# Substitutions in a nanobody against a pectinesterase inhibitor domain

The starting design is a 119-residue nanobody set against a largely helical surface of its target, a pectinesterase inhibitor domain-containing protein from Nepetoideae.

Target sequence: MSSTMWLCVAVVAAGFMASASASASASFCDTADDKVLCRQLVGSAGTWAKAMTNALNGVQKRAEGGKSVADVVAAKLPADVLPQTKDAIVSTCHWGYDNIMDNVKECIEFVKDDPTSALKSHLSAMSYSDCTDGLSEFNLSVPEATQFDDEMQKLSSALLAVAEKRP

Starting nanobody: QWQLVESGGGLVQAGGSLRLSCTASGFDFEVLRFGWYRQTAGNEREWVAFILTGRSTLYADSVKGRFTISRDNAKNTVYLQMNSLKPEDTAVYYCATFLQTIGGREDYWGQGTPVTVSS

The predicted pose of the binder on its target:
Amino acid sequence: MSSTMWLCVAVVAAGFMASASASASASFCDTADDKVLCRQLVGSAGTWAKAMTNALNGVQKRAEGGKSVADVVAAKLPADVLPQTKDAIVSTCHWGYDNIMDNVKECIEFVKDDPTSALKSHLSAMSYSDCTDGLSEFNLSVPEATQFDDEMQKLSSALLAVAEKRP
Amino acid sequence: QWQLVESGGGLVQAGGSLRLSCTASGFDFEVLRFGWYRQTAGNEREWVAFILTGRSTLYADSVKGRFTISRDNAKNTVYLQMNSLKPEDTAVYYCATFLQTIGGREDYWGQGTPVTVSS
Repeated sequence: MSSTMWLCVAVVAAGFMASASASASASFCDTADDKVLCRQLVGSAGTWAKAMTNALNGVQKRAEGGKSVADVVAAKLPADVLPQTKDAIVSTCHWGYDNIMDNVKECIEFVKDDPTSALKSHLSAMSYSDCTDGLSEFNLSVPEATQFDDEMQKLSSALLAVAEKRP
Repeated sequence: QWQLVESGGGLVQAGGSLRLSCTASGFDFEVLRFGWYRQTAGNEREWVAFILTGRSTLYADSVKGRFTISRDNAKNTVYLQMNSLKPEDTAVYYCATFLQTIGGREDYWGQGTPVTVSS
């Protein structure tokens, strides 16, 4: 197969190699609820260790957006929310997102060596929704936080699916 | 597997204090967040407080300044110190956490500890 022949009939040798790499990475995502998202996270990894590290780094990078989300929450809370309640909610959002980043960074260390199965236990125990949970307990909603925490929840599901494929 | 066990409830006079405990067994208590909730007969559960892994705390307006949530990671235990109790605080108190799974979030609840505040 060649790229030139693909223009008439389909993918050529380069597409075949990409297909084979995607197939290898797809096995790490076999149990994922959202297999497309999972494959995007693991990339073209040929080993579990690389797939797991790629996924953790991708989630860590995405979690960096949480600071901006917490700032949007601060700006969008209704004026009639008590100042102390506003400060507590916004602080909860900041600390929640900081904790995600810290815990995912720690999980990267467990890819190399994990005699106590700490990778899976950390991923299961992490909270991705502290910001929106705090808002909802006061009957408040900020769409940017809802969307972000929903995305983080989906990413956590993919991380668990990759983690369970550890050889 | 996770198990949450509440204790410390009982009968107390208005103005009194109680400390509730929630002992968790399972893995990695230190990265979990916890919440306290309460429920009166015929009503939905009402959120009371939660505590994050970073020790940040958040309280319902009805209990702020009277209740304190805390955690002792060495004992795998979350506490709710309840001061200046009112008859309106009478409820069954539950602690809760959740775990992430491939299929989504799963919530875990204790069986509850009853608190009665007499006038």

Numbering is sequential along each chain and follows no antibody scheme. CDR1 lies beside target S121, H122 and A125, CDR2 covers target W95, and CDR3 reaches from target S124 to L160. Binder R33 and R105 face an acidic patch formed by target D130 and D133, while framework W47 rests against target E137 and F138.

All structures and binding outcomes here are computational estimates, and none has been measured. Each variant is made from and compared with the template, the best design so far.

## F27M+R33K+G103D

Problem: What does F27M+R33K+G103D do to the starting design?

Solution: The predicted effect is strongly negative. In the template, R33 forms salt bridges with target D130 and D133, G103 grazes target S157, and F27 has no consistent partner. The variant cannot be placed reliably. Lysine may bridge the aspartates less well than arginine, but any of the substitutions could be responsible.

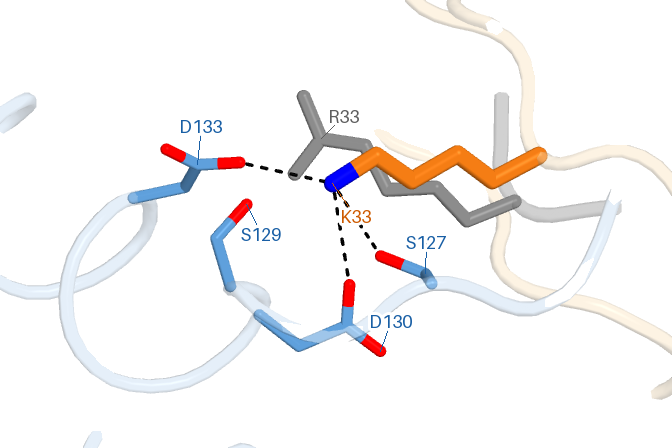
R33K near target D130 and D133, with the old side chain gray, the new one orange and target residues blue. These views use one predicted model apiece and draw its polar contacts as dashes; a bond that most other predictions lack is treated as absent in the text.

## R105Y

Problem: How does R105Y in CDR3 fare?

Solution: It ranks far lower. R105 hydrogen-bonds to target S129 and pairs with the charge of target D133, whereas the variant has no dependable binding position. Neutral tyrosine cannot form the salt bridge, which suggests that positive charge matters here.

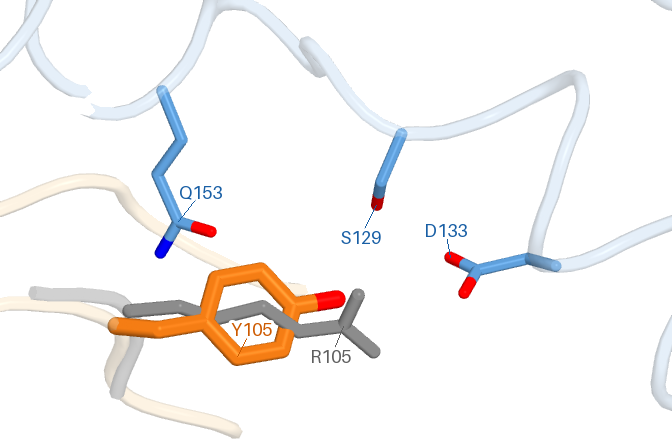
R105Y with target S129, D133 and Q153.

## Q100D

Problem: What follows from Q100D, a shorter, acidic side chain in CDR3?

Solution: Predicted affinity is much lower. Q100 makes a backbone-to-backbone hydrogen bond with target S124 and lies against target Y128. With aspartate, the nanobody's placement becomes uncertain, perhaps because partly burying a charge here is costly.

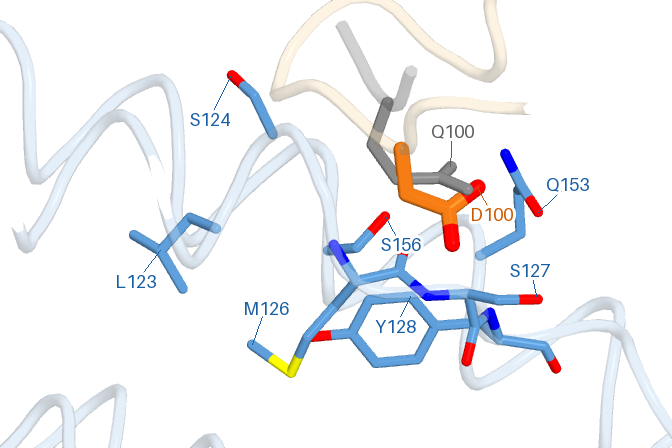
Q100D laid onto the earlier design's pose, with target S124, Y128 and Q153.

## F98R+L99K+Q100I

Problem: How does the CDR3 stretch F98R+L99K+Q100I compare?

Solution: The modelled interface deteriorates sharply. R98 trades phenylalanine's contact with target S127 for bonds to target S129 and D133. K99 keeps target S124 but loses A125, and I100 adds target S156 and L160. Meanwhile, binder R105 loses its salt bridge, so the arginines may compete for target D133, although no substitution is tested alone.

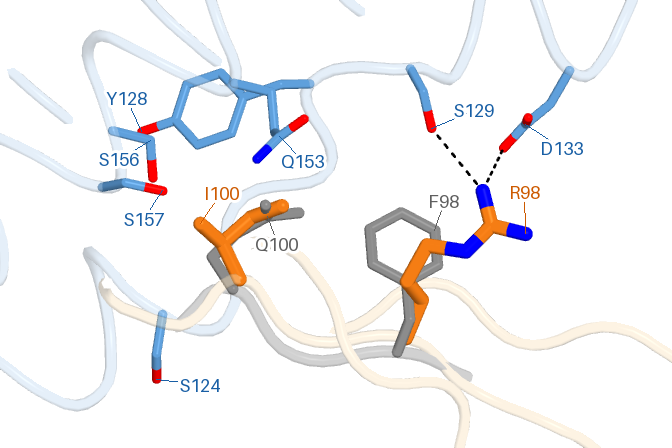
Q100I and F98R with target S124, Y128, S129 and D133.

## F50Y

Problem: What does F50Y, adding a hydroxyl in CDR2, change?

Solution: It is predicted to improve binding and becomes the template. F50 only skims target D130 and D133, while Y50 settles against target D133 and hydrogen-bonds to target E137. In this setting, the hydroxyl probably helps by giving an acidic side chain a partner.

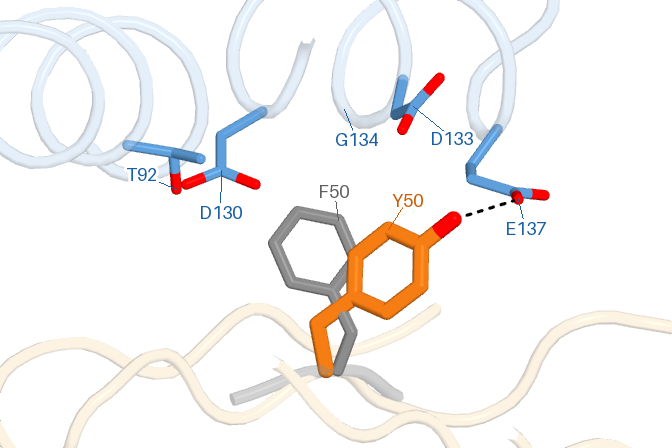
F50Y with target D130, D133 and E137.

## S56N

Problem: Where does S56N in CDR2 rank?

Solution: It ranks higher, so the template now carries F50Y+S56N. Serine and asparagine both lie against target W95, and the contacts do not explain the gain.

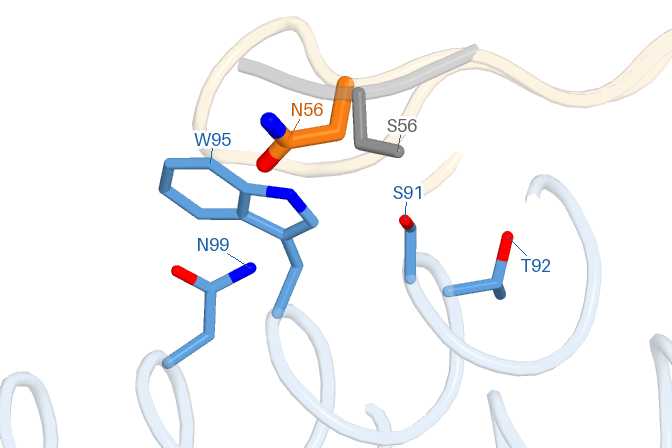
S56N with target S91, T92, W95 and N99.

## G54S+N56I+L58Y

Problem: How does CDR2 respond to G54S+N56I+L58Y?

Solution: The variant ranks far lower and sits differently on the target. L58 contacts target A88, T92, G134 and F138, but Y58 instead meets target W95 and D98. I56 leaves target W95, and position 54 shifts from near target N99 to a hydrogen bond with target D102. The new bonds apparently fail to compensate for the original fit.

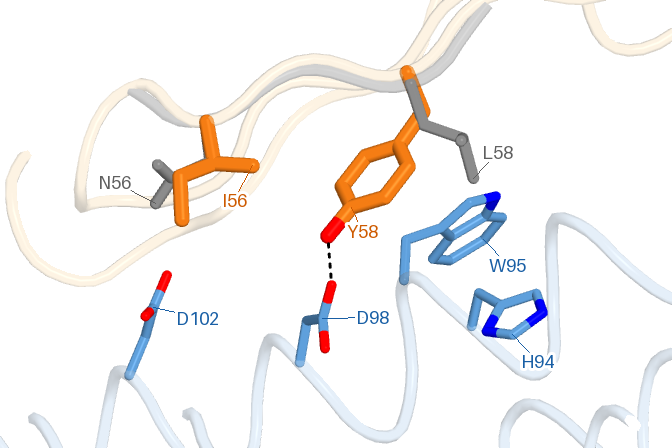
L58Y and N56I with target W95, D98 and D102, the old binder laid onto the new pose.

## T53P

Problem: What happens when T53P puts proline into CDR2?

Solution: The predicted effect is strongly negative. T53 lightly touches target N99 and N103, whereas P53 has no lasting contact. Binder Y50 also loses its interactions with target D133 and E137, suggesting that proline's constrained backbone disturbs this version of the loop.

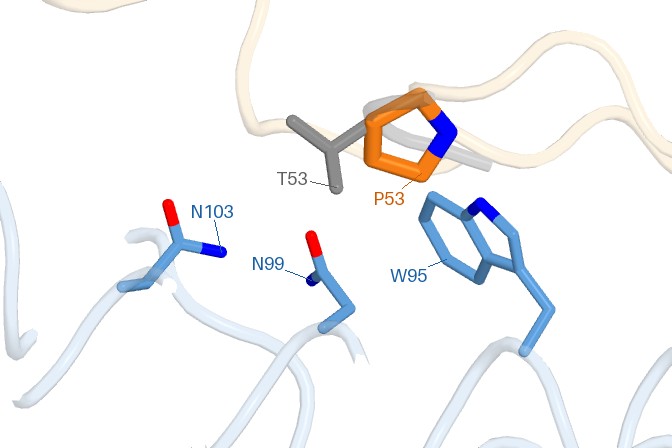
T53P with target W95, N99 and N103.

## D28N+L52H+I102D

Problem: What is the effect of D28N+L52H+I102D, spread across the CDRs?

Solution: Predicted affinity is much lower. N28 loses aspartate's hydrogen bonds to target S121 and H122. H52 bonds to target D130 but gives up target W95. D102 keeps the backbone bond to target S157 while shedding isoleucine's contacts with target T31, A32, L160 and A161. That largely nonpolar patch probably suits a carboxylate poorly, though each loss could contribute.

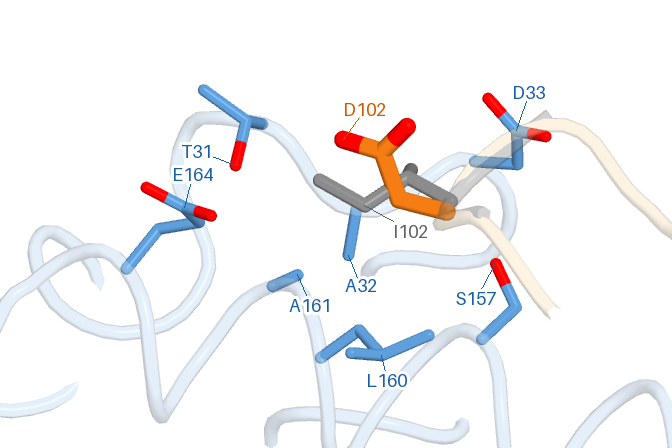
I102D with target T31, A32, L160 and A161.

## L52T

Problem: How does the smaller, more polar side chain of L52T fare?

Solution: The modelled interface deteriorates greatly. Leucine spans target W95 and D130, but threonine reaches only W95, and binder D28, V31 and Y50 lose contacts too. Leucine's reach may help seat the surrounding loops.

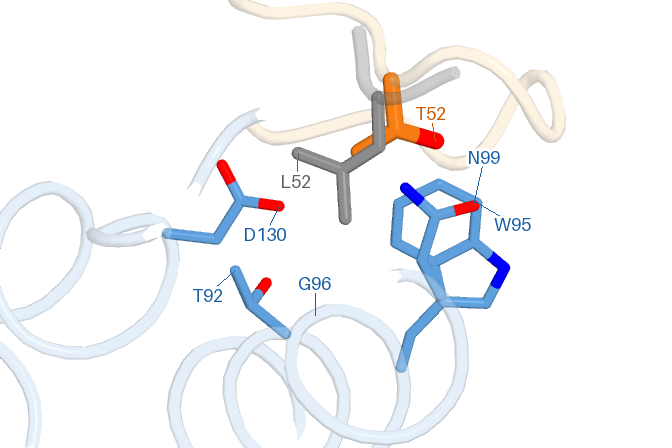
L52T with target T92, W95 and D130.

## Q100Y

Problem: What does Q100Y do by bringing a ring into CDR3?

Solution: It is predicted to impair binding. Tyrosine retains the backbone bonding to target S124 and adds a hydrogen bond to target S129. However, it loses those that glutamine makes in this template to target Q153 and the backbone of target M126. The amide, both donor and acceptor, seems better matched to this site.

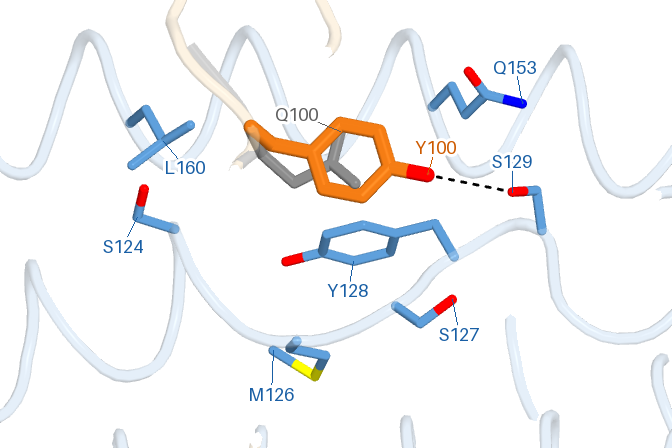
Q100Y with target S124, M126, S129 and Q153.

## L52R

Problem: How does L52R, a positive charge in CDR2, compare?

Solution: It ranks far lower. Arginine keeps leucine's contacts with target W95 and D130 and adds a salt bridge to the latter. Yet binder Y50 loses target D133 and E137, and binder V31 loses target M126. Accommodating the longer side chain may cost more than the charge pair returns.

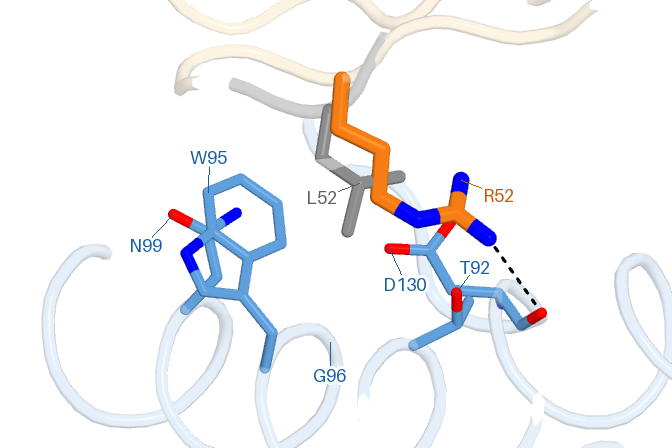
L52R with target W95, N99 and D130.

## Y50F+N56S+L99S

Problem: What results from Y50F+N56S+L99S?

Solution: Predicted affinity is far lower. F50 cannot hydrogen-bond to target E137, S56 still meets target W95, and position 99 remains marginal beside target S124. Binder Q100 also loses bonds to target M126 and Q153. Reversing the earlier gains probably contributes, but the share due to L99S is unknown.

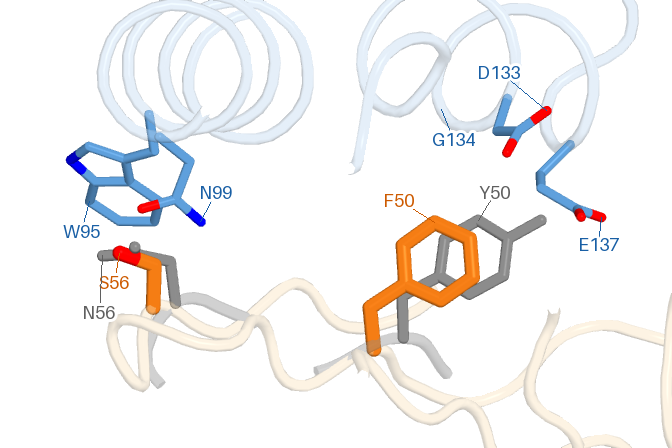
Y50F and N56S with target W95, D133 and E137.

## N56S+Q100Y+I102V

Problem: Where does N56S+Q100Y+I102V stand against the template?

Solution: It ranks much lower. Position 56 moves from target W95 to T92, and Y100 again replaces glutamine's side-chain bonds with one to target S129. The shorter V102 keeps target L160 and A161 but no longer reaches T31 and A32. Q100Y is unfavorable alone, and the other substitutions may add to its cost.

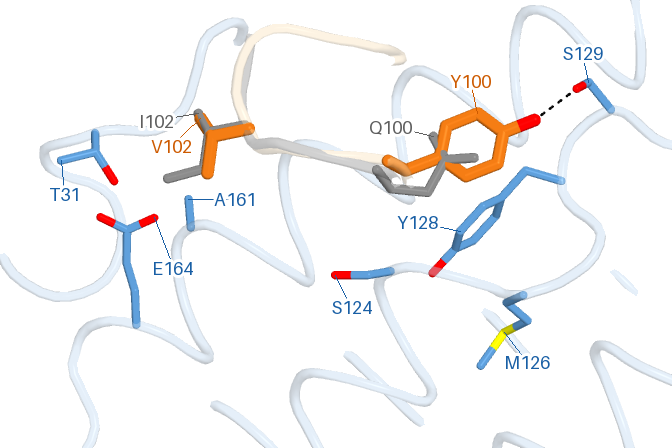
Q100Y and I102V with target T31, S124, S129 and A161.

## Y59S+Q100M+I102R

Problem: What does Y59S+Q100M+I102R do?

Solution: It is predicted to impair binding severely. Position 59 only brushes target F138 with either residue. M100 preserves the backbone bonding but lacks glutamine's polar links to target M126 and Q153. R102 loses target A32 and gains a salt bridge with target E164, which evidently does not rescue the combination.

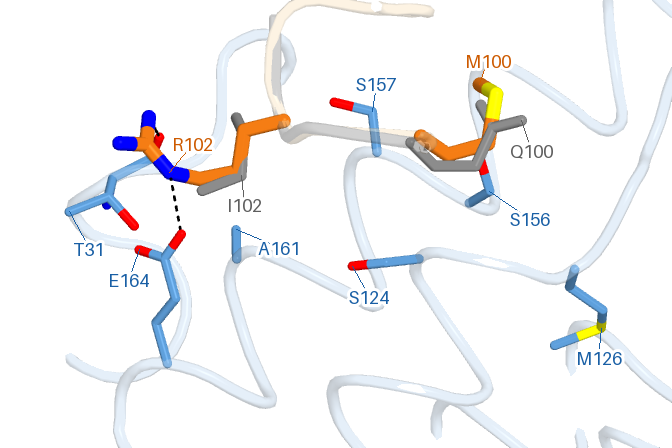
Q100M and I102R with target T31, S124, M126 and E164.

## G104A

Problem: How does the added methyl group of G104A affect CDR3?

Solution: The predicted effect is about neutral, and the template stays. Either residue makes only glancing contact with target Q153. Binder Q100 exchanges some hydrogen bonds for others, including bonds to target Y128 and S156, so gains and losses may balance.

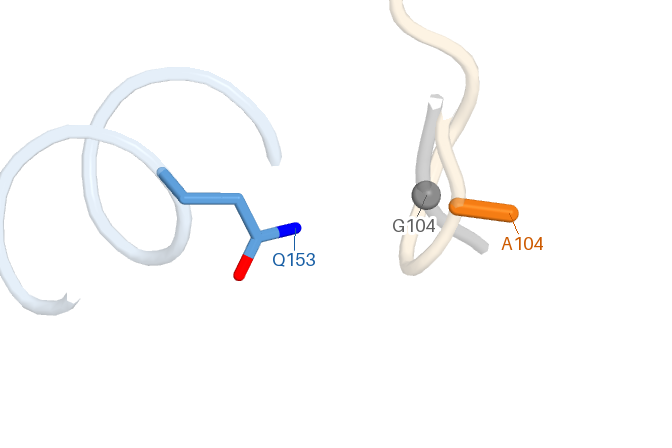
G104A beside target Q153.

## Y50F+T53P+R55G

Problem: What comes of Y50F+T53P+R55G in CDR2?

Solution: The modelled interface improves, and this variant becomes the template. F50 exchanges tyrosine's contacts with target D133 and E137 for target T92 and G134. The backbone of P53 hydrogen-bonds to target N99, G55 grazes target W95 where R55 had no stable partner, and binder L52 gains target T92.

Since T53P alone ranks far lower, its effect depends on its neighbors. Flexible glycine may let the loop accommodate proline, but the roles of R55G and Y50F are not separated.

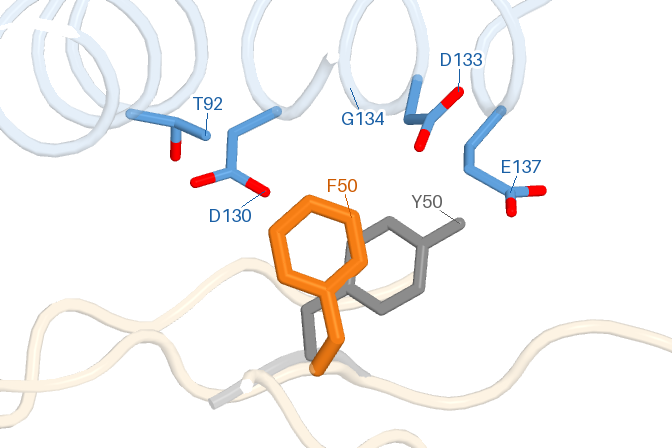
Y50F with target T92, D133, G134 and E137.

## The resulting design

The best design overall carries T53P+R55G+S56N, with position 50 back at phenylalanine. It ranks far higher than the start, and its interface is predicted with confidence. In it, binder N56 hydrogen-bonds to target S91 and T92 while resting on target W95.

Final sequence: QWQLVESGGGLVQAGGSLRLSCTASGFDFEVLRFGWYRQTAGNEREWVAFILPGGNTLYADSVKGRFTISRDNAKNTVYLQMNSLKPEDTAVYYCATFLQTIGGREDYWGQGTPVTVSS

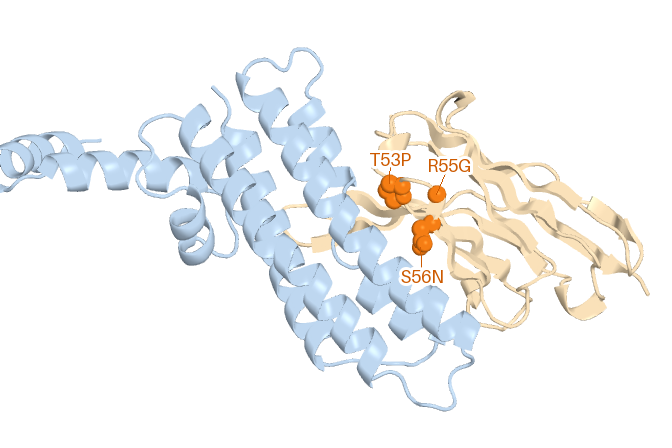
The whole final complex, with the target pale blue, the binder pale orange and side chains that differ from the start as orange spheres.

## What this target wants from a binder

The predictions favor arginines at binder positions 33 and 105, facing the acidic patch at target D130 and D133. In CDR3 they favor glutamine at 100, its backbone paired with target S124, and nonpolar isoleucine at 102 against target T31, L160 and A161. Binder D28 supplies hydrogen bonds to target S121 and H122, while binder W47 and L58 cover target F138. Support for positions 28, 33, 58 and 102 comes only from contacts and combined substitutions, and W47 is never varied.

Around target W95, the predictions favor leucine at binder position 52 and asparagine at 56. Nearby choices are linked: Y50 is preferred in the starting loop, but F50, P53 and G55 rank higher as a set.

They disfavor shorter polar or longer charged side chains at 52, aspartate or tyrosine at 100, tyrosine at 105, and proline at 53 introduced alone. Several low-ranking variants gain a salt bridge while losing established contacts, so a new bond is best judged by what happens to the whole modelled interface.